# Designing an antibody Fv against an archaeal SCP2 domain-containing protein

The target is an SCP2 domain-containing protein from Archaea, or possibly one domain of it: MGQKSGGRKMSGLKTFLEELTKKINEKALNLVKEWIGDKYHGKIIEFEVGDIKGMQKAYHIVFTKKGAKFKEGEYPSPDLIYRSDEETLKGVLAGKIPEKEVRKTWKLIIMGDAHEMDPFSHIVATALKG

The starting Fv has a heavy chain (HC) and a light chain (LC), each numbered sequentially: VH: QVQLVQSGAEVKKPGSSVKVSCKASGYTLSDNFTHWVRQAPGQGLEWMGEILPSLAYIDYNQRFKGRVTITADESTSTAYMELSSLRSEDTAVYYCARNDDLGGFMLDIWGQGTLVTVSS VL: DIVMTQTPLSLSVTPGQPASISCRSSQSLLNSFGITLLHWYLQKPGQSPQLLIYEVSNRASGVPDRFSGSGSGTDFTLKISRVEAEDVGVYYCMQGYMAPVTFGQGTKLEIK

Here is the predicted structure of the unmutated complex.
């Protein structure tokens, strides 16, 4: 679970996901509402630090018509799970590591409802637009 | 007017460090990726790394392995690149550039460049 | 790392004549949104690089229509229909698909 160069001063995945959640609410809220629609239930995307053997820690983002909320820990039945090392998860979410490249090598494992991937990726990409 | 203005040329001795600044105007530095690219005399372009300050996202080219530190100061709208343990082959023009595209790399605005000369 | 290979590395052209520069990537640059992340830059003498063509074929603002880009898969081409004196410089292709960002070796365009 290496950090990139710069050691401990680089942000961990928790801080990254917290700030990303804020940017989603600031810049992509309408896309969240469109994705959720009139459904009673929200959607939950989980991020797990680990590999094929298992995970060490987890975070999730809860999406509802009101927006996105960051939470620490596992969720019992998330709609979609991204599992990898912290740097790969950050790079994929930041649009700097193509997910298909790291899936080919099992460096990124995606589990759950695959049709949620594209709407979620679009929301994240919109949130990062400067 | 969107622009990037870099600090002036520097002459350094081997083993020392250099810190180049890149001041952004006309846009919000913290919401955009800033990249660093260098060009040795008569040579091509070499990507050094990038920063997105609002997400505290930093990535470095492994070829520099621990010698490059990229930072940003939102209050002055300035990004910095520091290269340590300088060698003569680090003599180059160092550019900062803005990434204006989503989901990838497109360097649309470049600073004027900063010549760093490393000689004894 | 994605290797970008340009040919030729040097090109000497009579004004008014066409020029063509090839760039090959070691893998596909097509992202999940259907966009091929191949860009061209021009570095005029004494200047910083400037974006010329983005996403294979789109001209950047202010770029004359005598410049065009094309390509598919891993093979890309920059064409200048009629070379002018102001086109002198070094042309670089760049892959914007993933880090580390990599450039072609450059093609120096000179006037005969």
């Amino acid at each position: 679970m290496g950090q990139k160069s710069g050691g401990r001063k680089m942000s961990g995945l928790k801080t990254f996901l917290e700030e990303l959640t804020k940017k989603i609410n600031e810049k992509a809220l309408n896309l969240v509402k469109e994705w959720i629609g009139d459904k009673y239930h929200g959607k939950i995307i989980e991020f797990e630090v680990g590999d094929i053997k298992g995970m060490q820690k987890a975070y999730h983002i809860v999406f509802t018509k009101k927006g996105a909320k960051f939470k620490e820990g596992e969720y019992p039945s998330p709609d979609l799970i991204y599992r990898s090392d912290e740097e790969t998860l950050k790079g994929v979410l930041a649009g700097k590591i193509p997910e298909k490249e790291v899936r080919k090598t099992w460096k990124l494992i995606i589990m759950g409802d695959a049709h949620e991937m594209d709407p979620f990726s679009h929301i994240v990409a919109t949130a990062l637009k400067g | 007017q969107v622009q990037l203005v870099q600090s002036g040329a520097e002459v350094k001795k081997p083993g020392s460090s250099v810190k180049v600044s890149c001041k952004a105007s006309g846009y919000t530095l913290s919401d955009n990726f800033t990249h660093w690219v260098r060009q040795a005399p008569g040579q091509g372009l070499e990507w050094m790394g990038e920063i997105l300050p609002s997400l505290a996202y930093i990535d470095y080219n492994q070829r520099f392995k621990g010698r490059v530190t990229i930072t940003a100061d939102e209050s002055t709208s300035t990004a910095y690149m520091e290269l340590s343990s300088l060698r003569s082959e680090d003599t180059a023009v160092y550019y900062c550039a803005r990434n204006d595209d989503l989901g990838g790399f497109m360097l649309d605005i470049w600073g004027q460049g900063t010549l760093v000369t490393v000689s004894s | 790392d994605i290797v970008m290979t340009q040919t030729p590395l040097s090109l000497s052209v009579t004004p008014g004549q066409p020029a063509s520069i090839s760039c090959r990537s070691s893998q596909s640059l097509l992202n999940s949104f259907g966009i091929t992340l191949l860009h061209w830059y021009l570095q005029k003498p004494g200047q910083s690089p400037q974006l010329l063509i983005y996403e294979v074929s789109n001209r950047a603002s202010g770029v004359p229509d005598r410049f065009s880009g094309s390509g598919s898969g891993t093979d890309f081409t920059l064409k200048i229909s009629r070379v002018e004196a102001e086109d002198v410089g070094v042309y670089y292709c760049m892959q914007g698909y993933m880090a580390p960002v990599t450039f072609g070796q450059g093609t120096k365009l000179e006037i005969k």

All structures and binding effects here are predicted rather than measured, and they could be mistaken.

1. Does HC L102P favour binding or disfavour it? It is predicted to disfavour it strongly. In the starting design, HC L102 in CDR-H3 rests against target K129, whereas with proline the antibody cannot be placed reliably on the target. Proline shortens the side chain's reach and restricts the backbone, and this version of the loop may not tolerate that. The starting design remains the best design so far.

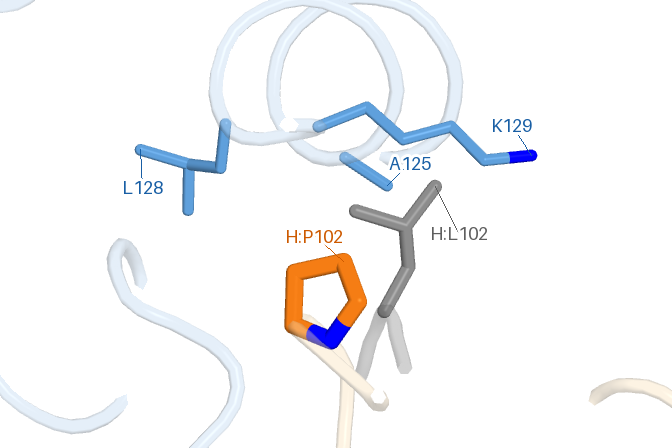
HC L102P is shown with the old side chain in gray, the new one in orange, and target A125, L128 and K129 in blue. Only one of the repeated predictions is pictured each time, with dashes for its possible hydrogen bonds; the text counts only contacts that most of the models share.

2. What is the expected outcome of making HC S54D, N99E, D100K and F105M together? Probably improved binding. In CDR-H2, HC S54 only grazes target E19 and K23, while D54 forms a salt bridge with K23. In CDR-H3, HC N99E turns a hydrogen bond to target K96 into a salt bridge. HC M105 lies against that same lysine, as F105 does, and HC position 100 has no steady target contact with either residue. The pose also shifts, and HC G104 loses its backbone hydrogen bonds to target G95 and K96. Pairing acidic side chains with the target's lysines is a plausible source of the gain, but the changes arrive together and none can take the credit alone. All four are carried forward.

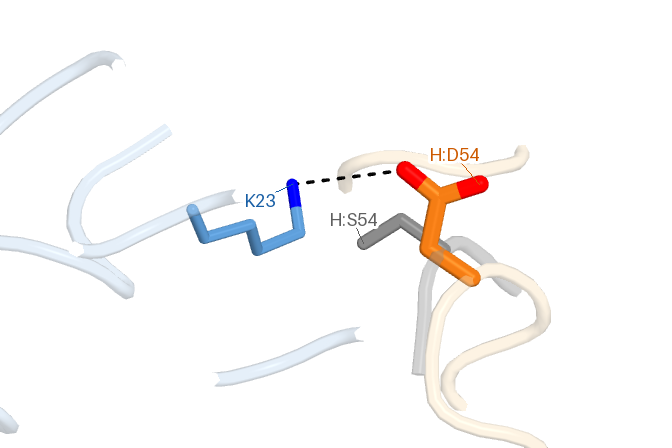
HC S54D is shown beside target K23.

3. Is HC Y57F worth making? Probably not, since binding is predicted to fall sharply. HC Y57 in CDR-H2 nestles among target F16, K90, G91, A94 and K96. Phenylalanine keeps the ring and gives up only the hydroxyl, yet the variant has no dependable bound structure. This suggests that the polar tip matters, although no hydrogen bond is seen from it and the contacts do not explain so large a loss. The tyrosine stays.

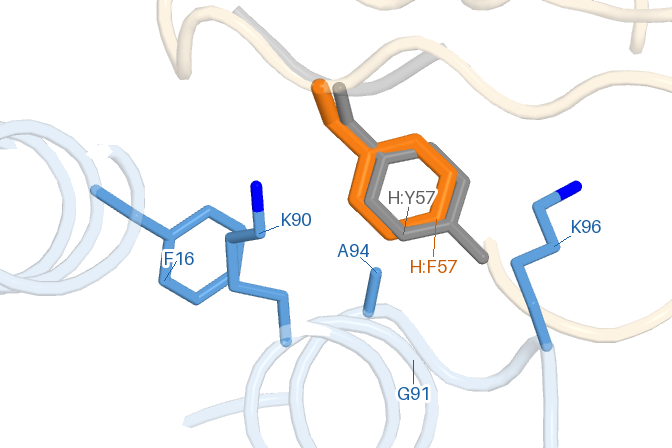
HC Y57F is shown among target F16, K90, G91, A94 and K96.

4. Would you call the HC Y57W variant better, worse or a tie? Far worse, by prediction. Tyrosine's fit between target F16 and the stretch from K90 to K96 gives way to a complex whose arrangement is uncertain. Tryptophan is aromatic and can donate a hydrogen bond, but it is bulkier and holds its polar group elsewhere. Since the smaller phenylalanine also fares badly, the site seems to need tyrosine's particular combination of shape and polarity. The change is dropped.

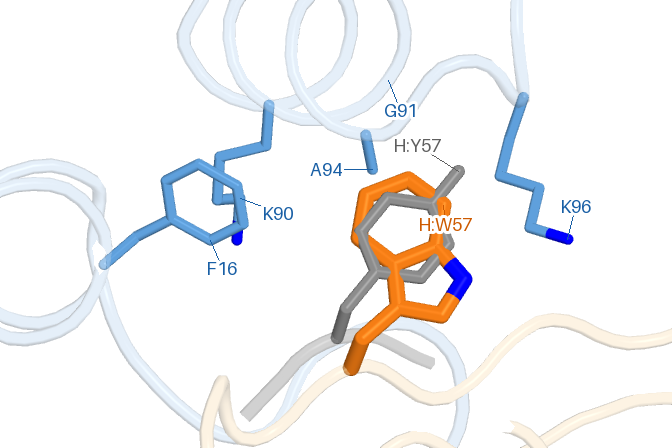
HC Y57W is shown with target F16, K90, G91, A94 and K96.

5. Could LC A99S boost binding to the target? No, it is expected to reduce binding greatly. LC A99 in CDR-L3 makes only glancing contact with target K96, and with serine no convincing binding mode emerges. The added hydroxyl might crowd the groups around that lysine or disturb the loop, but so slight a contact leaves the cause open. Alanine is kept.

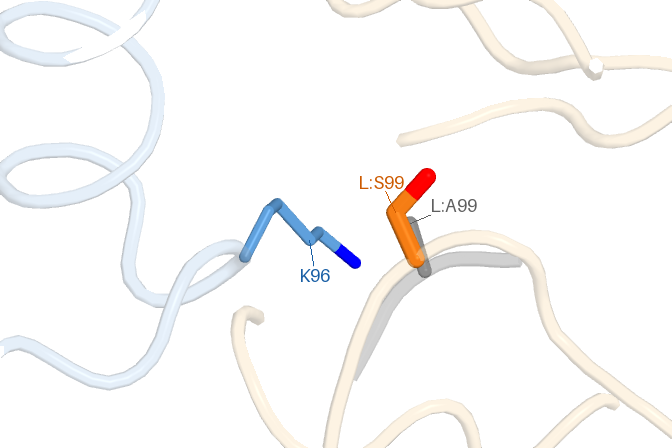
LC A99S is shown next to target K96.

6. Is binding worse or better with HC L102P, now that the changes of variant 2 are in place? Better, according to the prediction. In the best design so far, HC L102 leans on target L128. Proline merely brushes target K129, and HC L55 also loses its contact with target L128, so the contacts do not account for the gain. Perhaps proline steadies a conformation that suits the altered CDR-H3 and the shifted pose. The same change is strongly disfavoured in variant 1, which shows how much its effect depends on the surrounding sequence. This time it is carried forward.

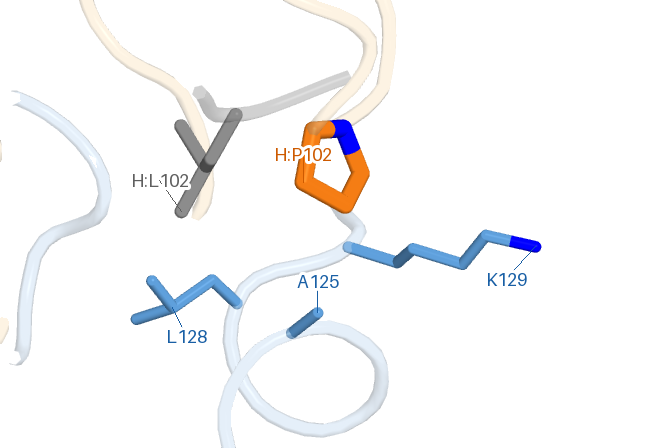
HC L102P is shown near target A125, L128 and K129.

7. Does HC Y57I help binding or hinder it? It is predicted to hinder it severely. Where tyrosine meets target F16, K90, G91, A94 and K96, isoleucine leaves the antibody without a well-defined position. A branched aliphatic side chain offers neither a flat ring nor a hydroxyl, so hydrophobicity alone appears insufficient here. The best design so far keeps HC Y57.

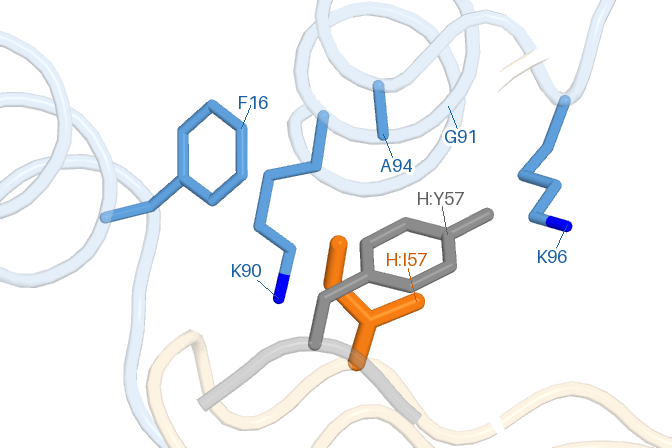
HC Y57I is shown among target F16, K90, G91, A94 and K96.

8. What outcome should we expect from HC F33M? Probably much diminished binding in the model. HC F33 in CDR-H1 sits against target K96, and so does methionine, so no lost partner explains the drop. A rigid aromatic face may support the lysine's long side chain, and perhaps attract its positive charge, better than a flexible thioether can. Phenylalanine stays.

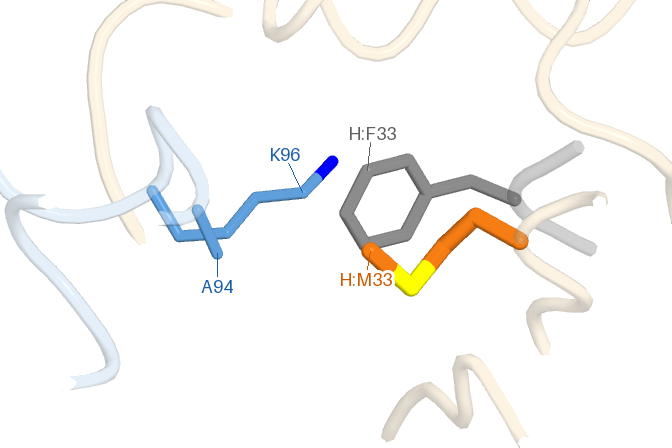
HC F33M is shown with target A94 and K96.

9. Is it worth lengthening an acidic side chain with HC D54E? Probably not, as binding is predicted to fall. Both acids lie against target K23 and form a salt bridge with it. The differences appear elsewhere: HC L55 loses contact with target K23, and LC L30 loses its backbone hydrogen bond to target K100. The extra methylene may preserve the charge pair at the price of nudging the rest of the interface. Aspartate is retained.

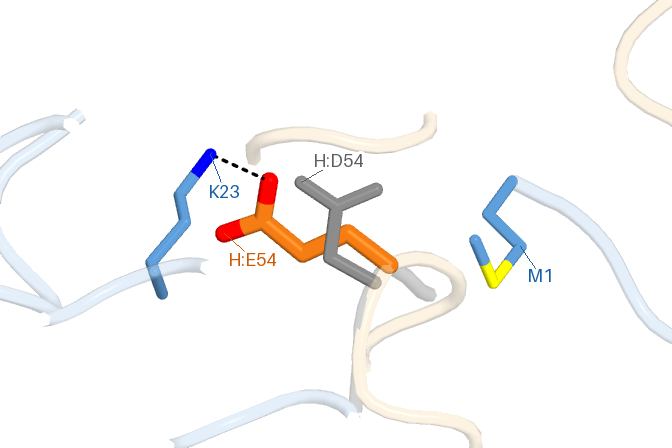
HC D54E is shown with target M1 and K23.

10. Is HC M105F, which restores the starting residue, better, worse or a tie? The prediction is roughly a tie. Either side chain at this CDR-H3 position rests on target K96, and with phenylalanine HC L55 regains its contact with target L128, to no clear benefit. The position seems to accept either large hydrophobic residue, which hints that HC F105M is not the main source of the gain in variant 2. The best design so far keeps methionine.

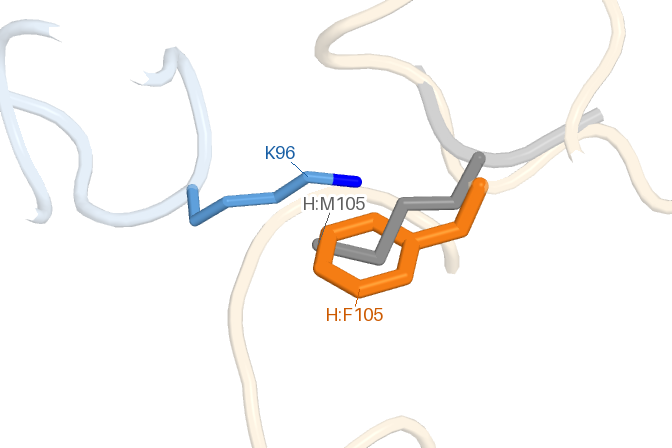
HC M105F is shown beside target K96.

11. Could LC Y97F strengthen binding? No, it is predicted to weaken it. LC Y97 in CDR-L3 lies against target P98 and E101 and forms a hydrogen bond with E101. Phenylalanine preserves the packing but has no hydroxyl to make that bond. In neighbouring CDR-L1, the hydrogen bonds from LC Q27 to target E101 and from the LC L30 backbone to target K100 also disappear. The hydroxyl therefore seems to help hold a small polar network together, and tyrosine stays.

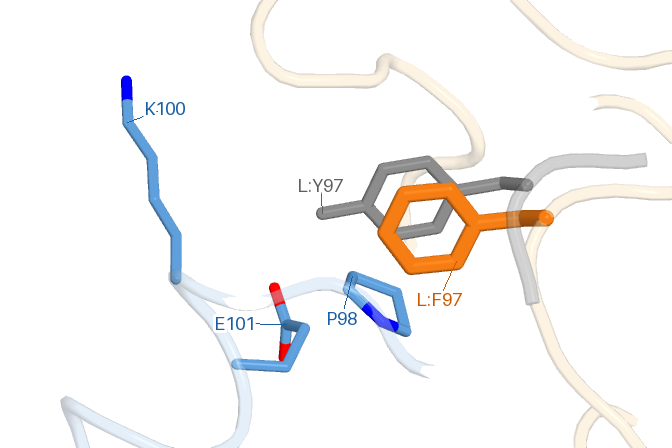
LC Y97F is shown with target P98, K100 and E101.

12. Is binding worse or better with HC A56G? It is computed to be better. HC A56 in CDR-H2 only skims target M10, whereas glycine forms a backbone-to-backbone hydrogen bond with target S11. Nearby, HC I58 gains a contact with target K9. Glycine has no side chain and can adopt backbone angles that other residues find costly, which may let CDR-H2 settle against this loop near the target's N terminus. The change is carried forward.

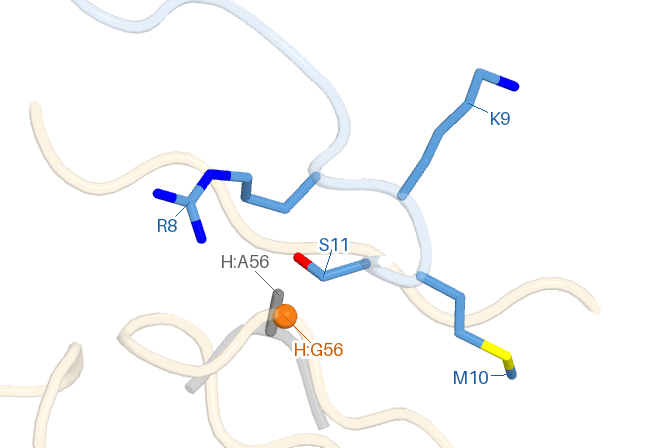
HC A56G is shown alongside target R8, K9, M10 and S11.

13. Does LC Y97K favour binding or disfavour it? The prediction disfavours it heavily. Lysine still touches target P98 and replaces the hydrogen bond to target E101 with a salt bridge, but the packing against E101 is gone. A flexible charged chain pays a price to become ordered and shed water, and the salt bridge apparently cannot make up for the missing ring. Together with variant 11, this suggests that both ring and hydroxyl matter. LC Y97 is kept.

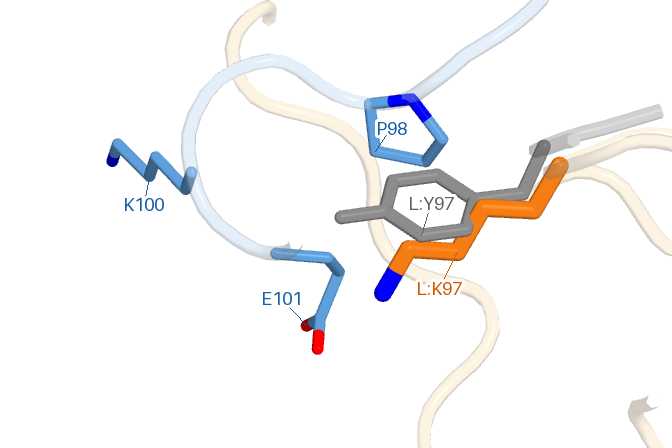
LC Y97K is shown with target P98, K100 and E101.

14. What is the expected outcome of HC G56K? Probably diminished binding. Glycine pairs its backbone with that of target S11, while lysine still makes a backbone hydrogen bond to S11 and adds a contact with target T15. The contacts alone do not explain the loss. Since alanine also trails glycine here, the likeliest reading is that a side chain strains or crowds this part of the loop. Glycine stays.

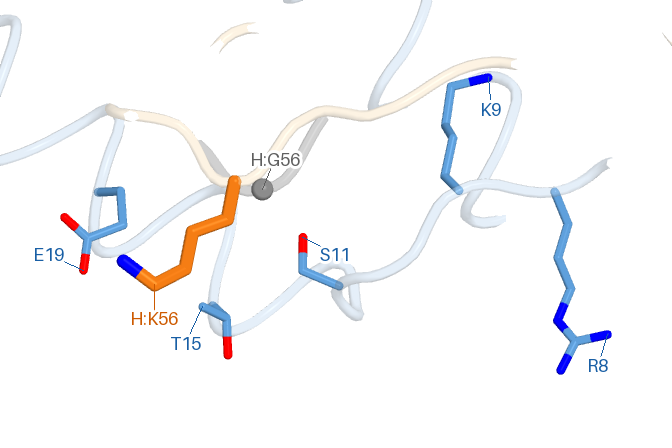
HC G56K is shown with target R8, K9, S11, T15 and E19.

The best design overall is variant 12, which is predicted to bind far better than the starting design. It carries HC S54D, A56G, N99E, D100K, L102P and F105M, with the LC unchanged: VH: QVQLVQSGAEVKKPGSSVKVSCKASGYTLSDNFTHWVRQAPGQGLEWMGEILPDLGYIDYNQRFKGRVTITADESTSTAYMELSSLRSEDTAVYYCAREKDPGGMMLDIWGQGTLVTVSS VL: DIVMTQTPLSLSVTPGQPASISCRSSQSLLNSFGITLLHWYLQKPGQSPQLLIYEVSNRASGVPDRFSGSGSGTDFTLKISRVEAEDVGVYYCMQGYMAPVTFGQGTKLEIK

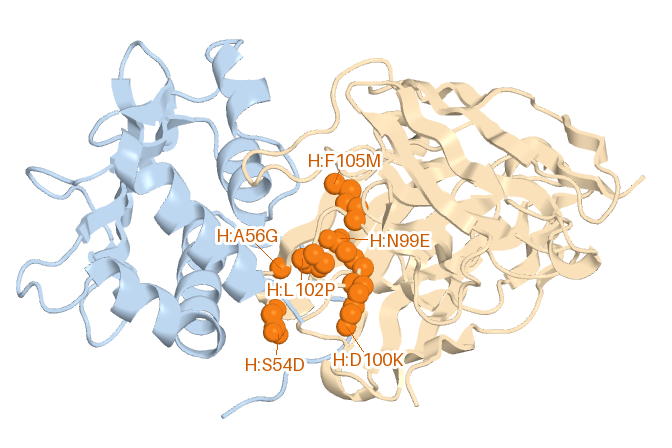
The whole final complex is shown with the target in pale blue, the binder in pale orange, and the side chains that differ from the start as orange spheres.

So what does this target want from a binder? The predictions favour surrounding target K96 with both charge and nonpolar surface. HC E50 and E99 supply salt bridges, HC F33 and M105 press against the lysine, and LC A99 makes a hydrogen bond to its backbone. HC position 33 prefers phenylalanine to methionine, while HC position 105 takes either. Acids meet other basic residues too, with HC D54 at target K23, HC D31 at target K27 and HC E74 at target R8.

The predictions also favour tyrosine at HC position 57, between target F16 and the K90 to K96 stretch, and at LC position 97, against target P98 and E101. Further packing comes from HC L55 on target F16, E19, L20 and K23, and from LC F33 on target H122 and A125, though no variant tests either. Glycine is preferred at HC position 56, where the backbone meets target S11. Proline at HC position 102, against target K129, is favoured with the changes of variant 2 in place but not in the starting sequence.

The changes to avoid, as far as the predictions go, are phenylalanine, tryptophan or isoleucine for HC Y57, phenylalanine or lysine for LC Y97, and methionine for HC F33. Even small additions are disfavoured at HC D54, HC G56 and LC A99, so complementary charge seems to help most when the side chain also fits.